The target is a GIY-YIG domain-containing protein from Chitinophaga.

Target sequence: MKNNSTTHINERINWLNNHLLQALNSPTLLYNDVLTVKSDGLYIIFKEPDSSTREYLYVGQTSRKGKIRMRELASDFRSHTFNKKLLEQRFREIGMQIGVLSNKVKAEWIKSGIISEEDFRTHQRYVNSLIKTSLKFKFYEYKYTDILSLEHFATAVLHPFYND

Starting minibinder sequence: SEEEKEEDKREVIEHLEEAFAEFEREEEAEERRLRRSGSPGERRENREMREIERQDLLNYAEDMLEDFQ

Predicted structure:
């Protein structure tokens, strides 16, 4: 059996790299396509502003059906971290001072009149629509127990803008 | 299928239950803090904020479940 710790590290990196490359080479999907995914796995969210540029936005994984997770993605800041990050960015773009959005922050804003409930909902719908119409996806079925390692590896390699 | 729809509904309900459980844990923690050091005005404001949050969570739950009605 191998005694070289460098060899084991390289084998693990190669495993993760091979699976990440397979994920990246999978068909590019739009939101309506990912709503048909019944498997669990890794997903990668990106945009392509032009034919030669790809900007990675988020890497995630799900142990539930992909279609359920993807529905949550485009529903509400409370249903998925990526949604929350986009909504936080939306509020910063319109000049609001915001750290981390939460139920409490929303309630404080509405009570103090910083924003109306209707205006908040309009911005939430804007973010949901952006996800549904303007973003691209890779969804990669991955059944092995080290999916969190694959997710972390993908995050380290792709450096997606909205992952922590 | 009807079975698939019911399974999908259960997964959504489980997520909603966790959201409400987290809200309740935060509510209990804040109530405990205000019992130790809160003024009557702070307690009143906390009750008002809690009601806004609870109603908003109920509306969120209705929206998430709309496709299963």
């Amino acid at each position: 059996m191998k005694n070289n710790s460098t060899t084991h590290i390289n084998e693990r990196i190669n495993w993760l790299n091979n699976h990440l490359l397979q994920a990246l080479n999978s068909p590019t999907l739009l939101y309506n396509d990912v709503l048909t995914v019944k498997s669990d796995g890794l997903y990668i969210i990106f945009k392509e502003p032009d034919s030669s540029t790809r900007e990675y936005l988020y890497v995630g994984q799900t142990s539930r059906k992909g279609k359920i997770r993807m529905r949550e993605l485009a529903s509400d800041f409370r249903s998925h971290t990526f949604n929350k990050k986009l909504l936080e960015q939306r509020f910063r773009e319109i000049g609001m001072q915001i750290g981390v959005l939460s139920n409490k922050v929303k309630a404080e804003w509405i009570k103090s009149g910083i924003i109306s409930e209707e205006d908040f909902r309009t911005h939430q719908r804007y973010v949901n629509s952006l996800i549904k119409t303007s973003l691209k996806f890779k969804f990669y079925e991955y059944k092995y127990t080290d999916i969190l390692s694959l997710e972390h590896f993908a995050t380290a390699v792709l450096h997606p803008f909205y992952n922590d | 299928s009807e079975e698939e729809k019911e399974e999908d509904k259960r997964e959504v309900i489980e997520h909603l239950e966790e959201a409400f459980a987290e809200f309740e844990r935060e509510e209990e923690a804040e109530e405990r803090r205000l019992r130790r050091s809160g003024s009557p005005g702070e307690r009143r404001e906390n009750r008002e904020m809690r009601e806004i949050e609870r109603q908003d969570l109920l509306n969120y739950a209705e929206d998430m479940l709309e496709d299963f009605q």

All structures and effects on binding described here are inferred by computation, and none has been measured.

The first mutant changes the binder's glutamate 53 to aspartate, and predicted affinity falls sharply. Glu53, in the second helix, lies against the target's Asn103 and Lys104. Aspartate keeps the charge but is a methylene shorter, so reach may matter. The mutant cannot be placed reliably on the target, which leaves the cause uncertain.

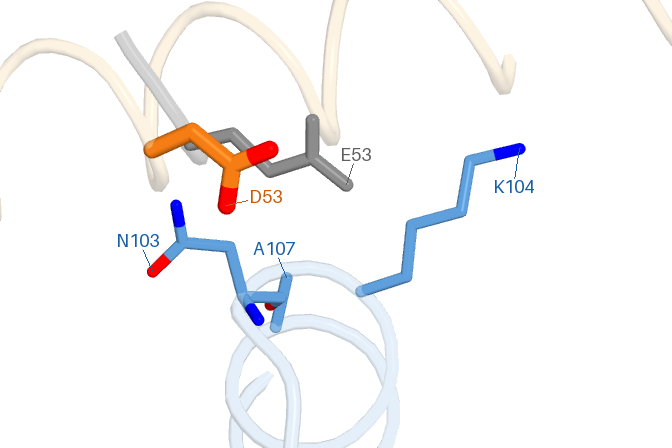
Glutamate 53 to aspartate near Asn103, Lys104 and Ala107, with the old side chain gray, the new one orange and target residues blue. These views use one predicted model apiece and draw its polar contacts as dashes; the text goes by what most predictions agree on, which may be fewer bonds.

Changing alanine 19 to lysine and glutamate 51 to arginine is favored by the calculation. Position 19, in the first helix, makes no lasting contact with the target before or after. Glu51 makes none either, but Arg51 forms a salt bridge with the target's Glu117. That pairing is a plausible cause, though the edits arrive together and the binder also shifts, bringing its Val12 against the target's Ile68 and Arg71 and costing it salt bridges to Lys65. This mutant becomes the incumbent, the best design so far and the base for further edits.

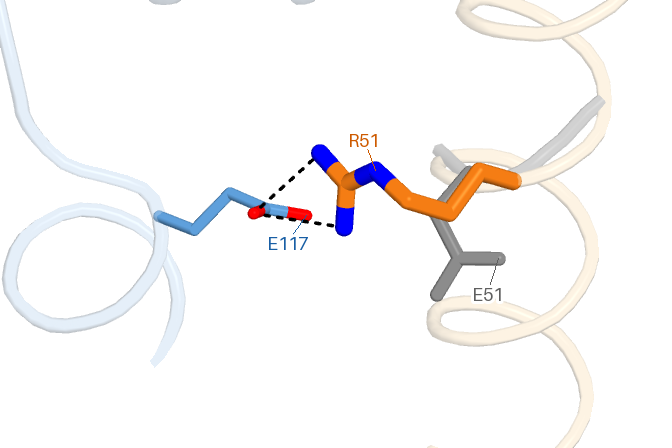
Glutamate 51 to arginine beside the target's Glu117, with the old binder overlaid on the new pose.

With histidine 15 to glutamate and glutamate 45 to aspartate, predicted affinity decreases. In the first helix, Glu15 keeps the histidine's contact with the target's Ile68 and pairs with Arg64, but brings a negative charge near Glu72. In the second, Asp45 bridges to the target's Lys111, where Glu45 had no stable partner. Repulsion from Glu72 may outweigh the new salt bridges.

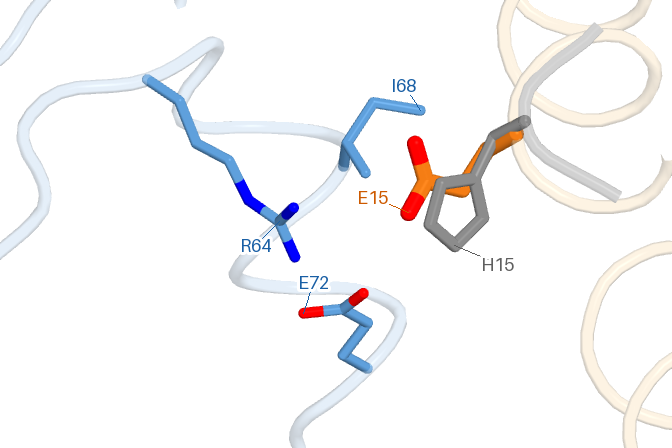
Histidine 15 to glutamate among the target's Arg64, Ile68 and Glu72.

Aspartate 67 to proline is predicted to diminish binding. Asp67, in the binder's closing loop, rests against the target's Leu35 and forms a salt bridge with Arg71. Proline only grazes Arg71, and the bridge from the binder's Glu66 to the target's Arg125 also goes. The lost charge and a more constrained backbone probably both count.

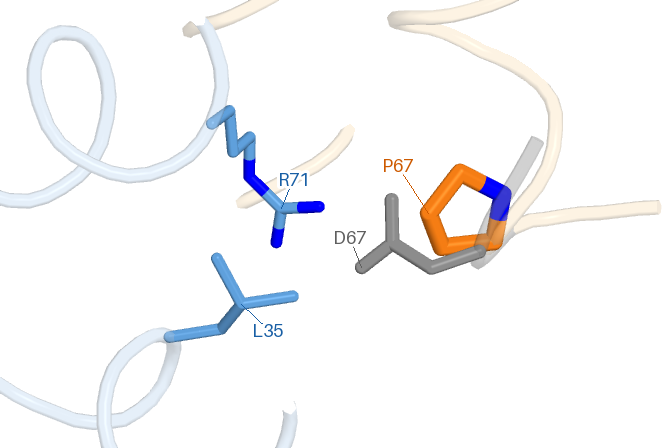
Aspartate 67 to proline next to the target's Leu35 and Arg71.

Asparagine 59 to histidine leaves predicted affinity essentially unchanged. Either side chain leans from the second helix against the target's Arg121, so the ring seems to add nothing. The incumbent keeps Asn59.

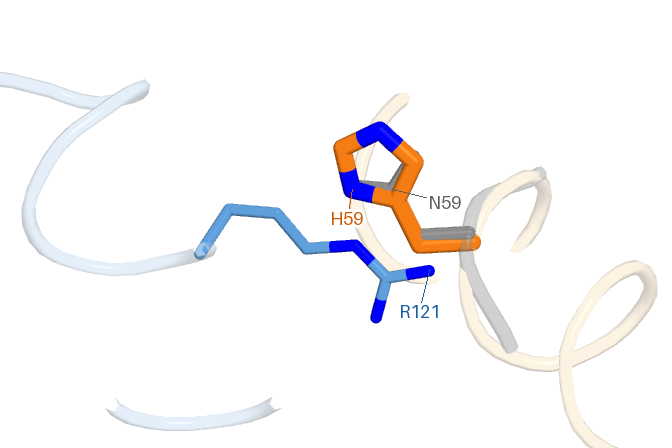
Asparagine 59 to histidine beside the target's Arg121.

The mutant combining histidine 15 to tyrosine with aspartate 67 to proline is strongly disfavored by the calculation. Tyr15 retains the contact with the target's Ile68 and adds packing and a hydrogen bond with Glu72, while the binder's Tyr60 loses its own hold on Glu72. Pro67 leaves Leu35 and Arg71 behind. The drop exceeds that for proline alone, suggesting that the bulky Tyr15 competes with Tyr60 in this setting.

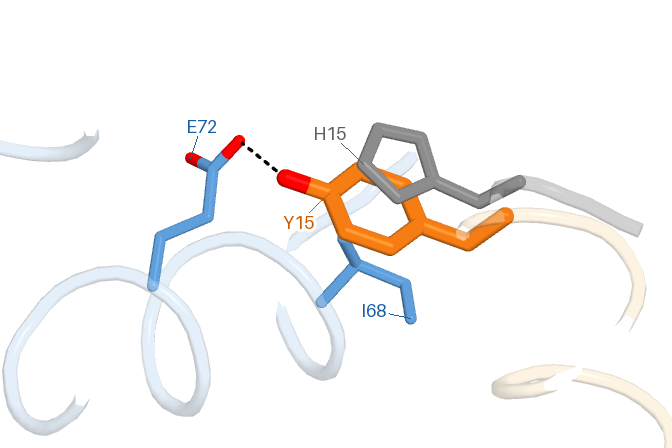
Histidine 15 to tyrosine by the target's Ile68 and Glu72.

Predicted affinity falls with histidine 15 to glutamate plus methionine 49 to aspartate. Glu15 again pairs with the target's Arg64 and sits near the like-charged Glu72, this time giving up Ile68. In the second helix, Asp49 trades the methionine's contact with the target's Ala107 for a salt bridge to Lys111. The binder's Tyr60 also loses packing with Glu72. This mutant cannot separate the effects of its edits.

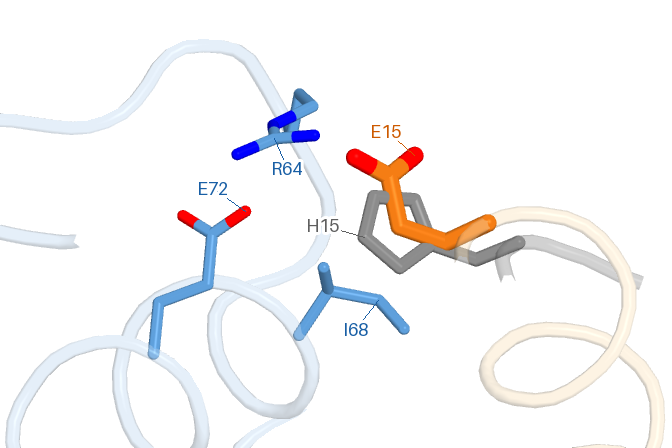
Histidine 15 to glutamate, shown with the target's Arg64, Ile68 and Glu72.

Isoleucine 52 to valine is disfavored by the calculation. Ile52, in the second helix, covers the target's Ala107. The smaller valine meets Lys106 instead, and the binder's Met49 also slips off Ala107. An alanine leaves room on a helix surface, and valine may be too short to fill it.

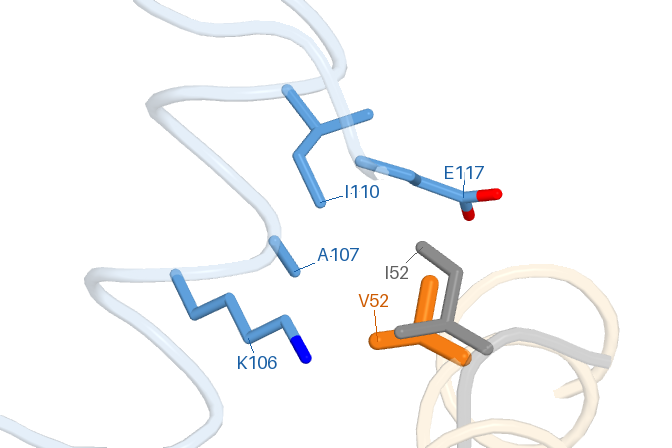
Isoleucine 52 to valine near the target's Lys106, Ala107, Ile110 and Glu117.

Together, glutamate 45 to aspartate and aspartate 56 to threonine are predicted to boost binding. Asp45 just brushes the target's Lys111. Asp56, in the second helix, forms salt bridges with the target's Arg78 and Lys106; Thr56 gives these up, but still lies against Arg78 and hydrogen-bonds to Lys106. Elsewhere, the binder's His15 gains a hydrogen bond to Glu72 and its Tyr60 reaches Asp76. A neutral polar group may be cheaper to bury than a charge, although neither edit can be credited alone. Both enter the incumbent.

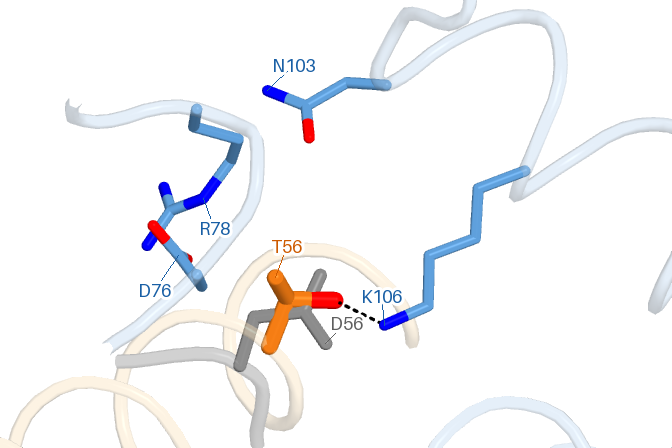
Aspartate 56 to threonine among the target's Asp76, Arg78, Asn103 and Lys106.

Serine 37 to asparagine is about neutral in the calculation. The position, late in the first helix, engages the target with neither side chain, and the incumbent stays as it is.

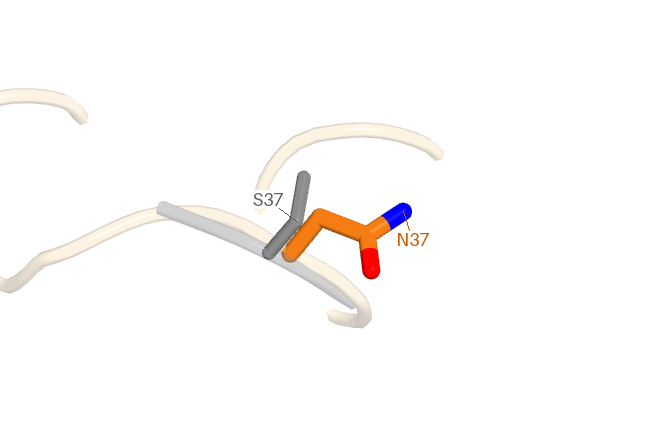
Serine 37 to asparagine, with no target residue close enough to draw.

For aspartate 45 to glutamate with isoleucine 52 to methionine, predicted affinity decreases. Glu45 loses the aspartate's faint contact with the target's Lys111. Ile52 spans the target's Ala107 and Ile110 in the incumbent, whereas Met52 holds only Ala107, and the binder's His15 loses its hydrogen bond to Glu72. Taken with the valine result, this hints that the patch suits isoleucine's size and branching, though the edit at 45 may share the cost.

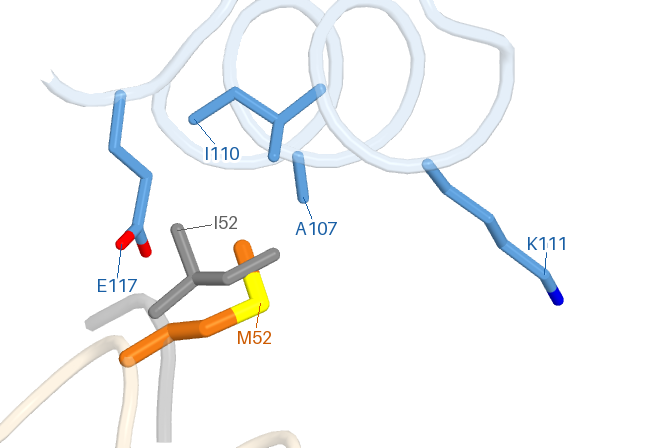
Isoleucine 52 to methionine near the target's Ala107, Ile110, Lys111 and Glu117.

Histidine 15 to glutamate, paired with serine 39 to threonine, is predicted to diminish binding. Position 39, in the loop between the helices, stays clear of the target. Glu15 still touches the target's Ile68 and, like the binder's Glu18, gains a salt bridge to Lys65, but it replaces the hydrogen bond to Glu72 with a meeting of negative charges. That exchange is the likelier cause.

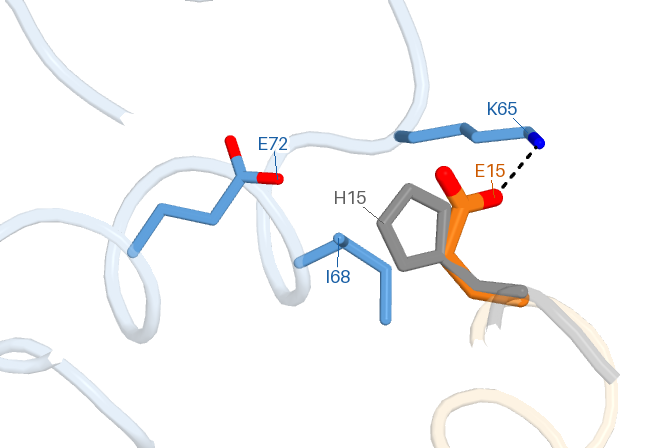
Histidine 15 to glutamate beside the target's Lys65, Ile68 and Glu72.

Predicted affinity rises with leucine 16 to isoleucine. Neither side chain at this first-helix position holds a contact with the target, and the binder's Val12 actually loses its contact with the target's Ile68. The contacts do not explain the gain. Ile16 joins the incumbent.

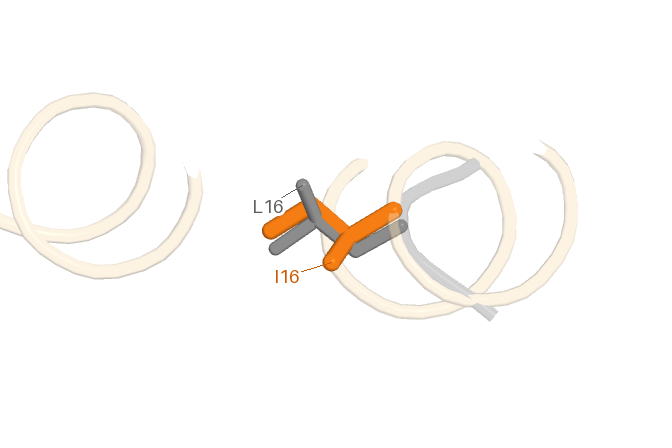
Leucine 16 to isoleucine, with no target residue near enough to show.

Tyrosine 60 to leucine is disfavored by the calculation. From the second helix, Tyr60 spreads across the target's Glu72, Ser75, Asp76 and Ser79 and hydrogen-bonds to Glu72. Leucine reaches only Asp76, and the binder's Met64 loses Ser75. New salt bridges from the binder's Glu11 and Lys19 do not compensate. This polar surface appears to suit a broad ring tipped with a hydroxyl.

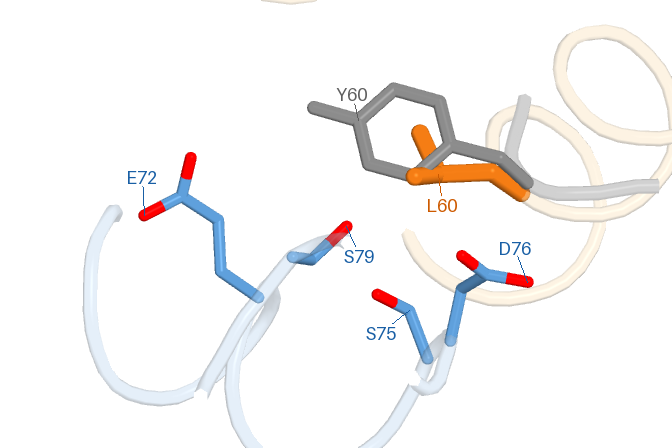
Tyrosine 60 to leucine over the target's Glu72, Ser75, Asp76 and Ser79.

When methionine 49 to aspartate is made alone, predicted affinity increases. Met49 lies against the target's Lys104 and Ala107; Asp49 instead forms a salt bridge with Lys111, and the binder's Glu11 gains one with Lys67. An acid seems well suited to this lysine-rich stretch. The earlier loss with Asp49 therefore probably came from the accompanying Glu15, although the incumbent has changed since. Asp49 is carried forward.

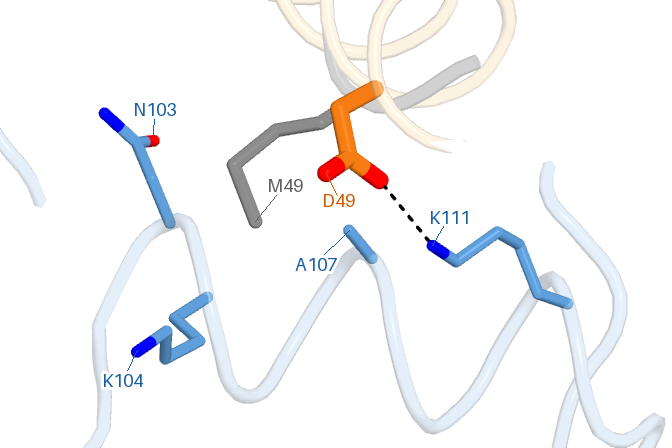
Methionine 49 to aspartate near the target's Asn103, Lys104, Ala107 and Lys111.

Combining histidine 15 to glutamate with aspartate 67 to proline is predicted to diminish binding greatly. Glu15 pairs with the target's Arg64 but loses Ile68 and the hydrogen bond to Glu72, whose charge it now faces. Pro67 surrenders Leu35 and the Arg71 salt bridge. The binder's Tyr60 also loses its hydrogen bond to Glu72, and its Asp63 leaves Ser75, so the disruption seems to spread beyond the edited sites.

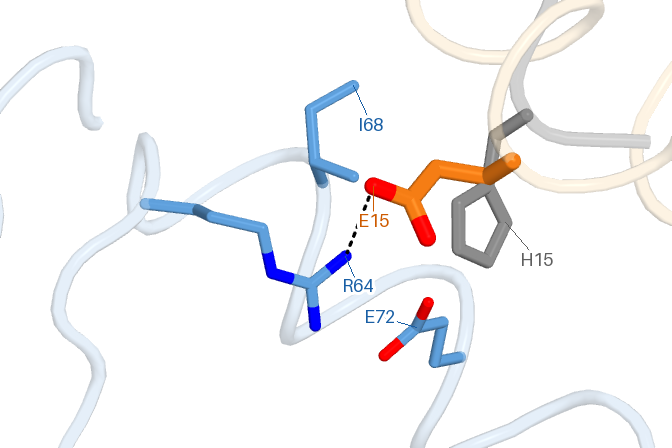
Histidine 15 to glutamate with the target's Arg64, Ile68 and Glu72 alongside.

The best design overall is the incumbent carrying Ile16, Lys19, Asp45, Asp49, Arg51 and Thr56. Its predicted affinity is far above that of the start, and its interface is modelled with confidence.

Final sequence: SEEEKEEDKREVIEHIEEKFAEFEREEEAEERRLRRSGSPGERRDNREDRRIERQTLLNYAEDMLEDFQ

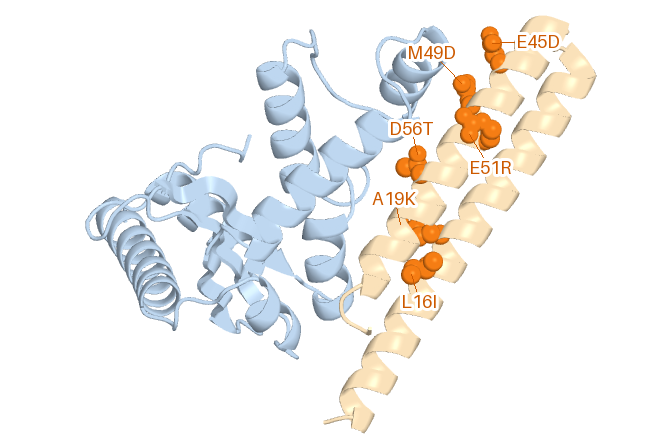
The final complex, with the target pale blue, the binder pale orange and side chains that differ from the start as orange spheres.

Against this target, the predictions favor a binder whose second helix carries most of the interface. They favor isoleucine at 52 over the target's Ala107 and Ile110, a full-length glutamate at 53 by Asn103, and tyrosine at 60 across the polar surface from Glu72 to Ser79. The binder's Met64 and Phe68 add packing around the target's Arg71, though neither is varied. In the first helix, histidine at 15 can both touch Ile68 and hydrogen-bond to Glu72, and isoleucine at 16 is preferred for no evident reason.

Around these, the predictions favor matched charges, with the binder's Asp49 facing Lys111 and its Asp67 facing Arg71. Asp45 toward Lys111, Arg51 toward Glu117 and a neutral Thr56 by Arg78 and Lys106 also belong to the favored design, but each is supported only as part of a pair of edits.

The edits to avoid, by these calculations, are proline at 67, leucine at 60, shorter side chains at 52 or 53, and probably methionine at 52. Glutamate or tyrosine at 15, never tried alone, appears only in disfavored mutants. With glutamate there, a new salt bridge does not seem to repay crowding the target's Glu72 with like charge.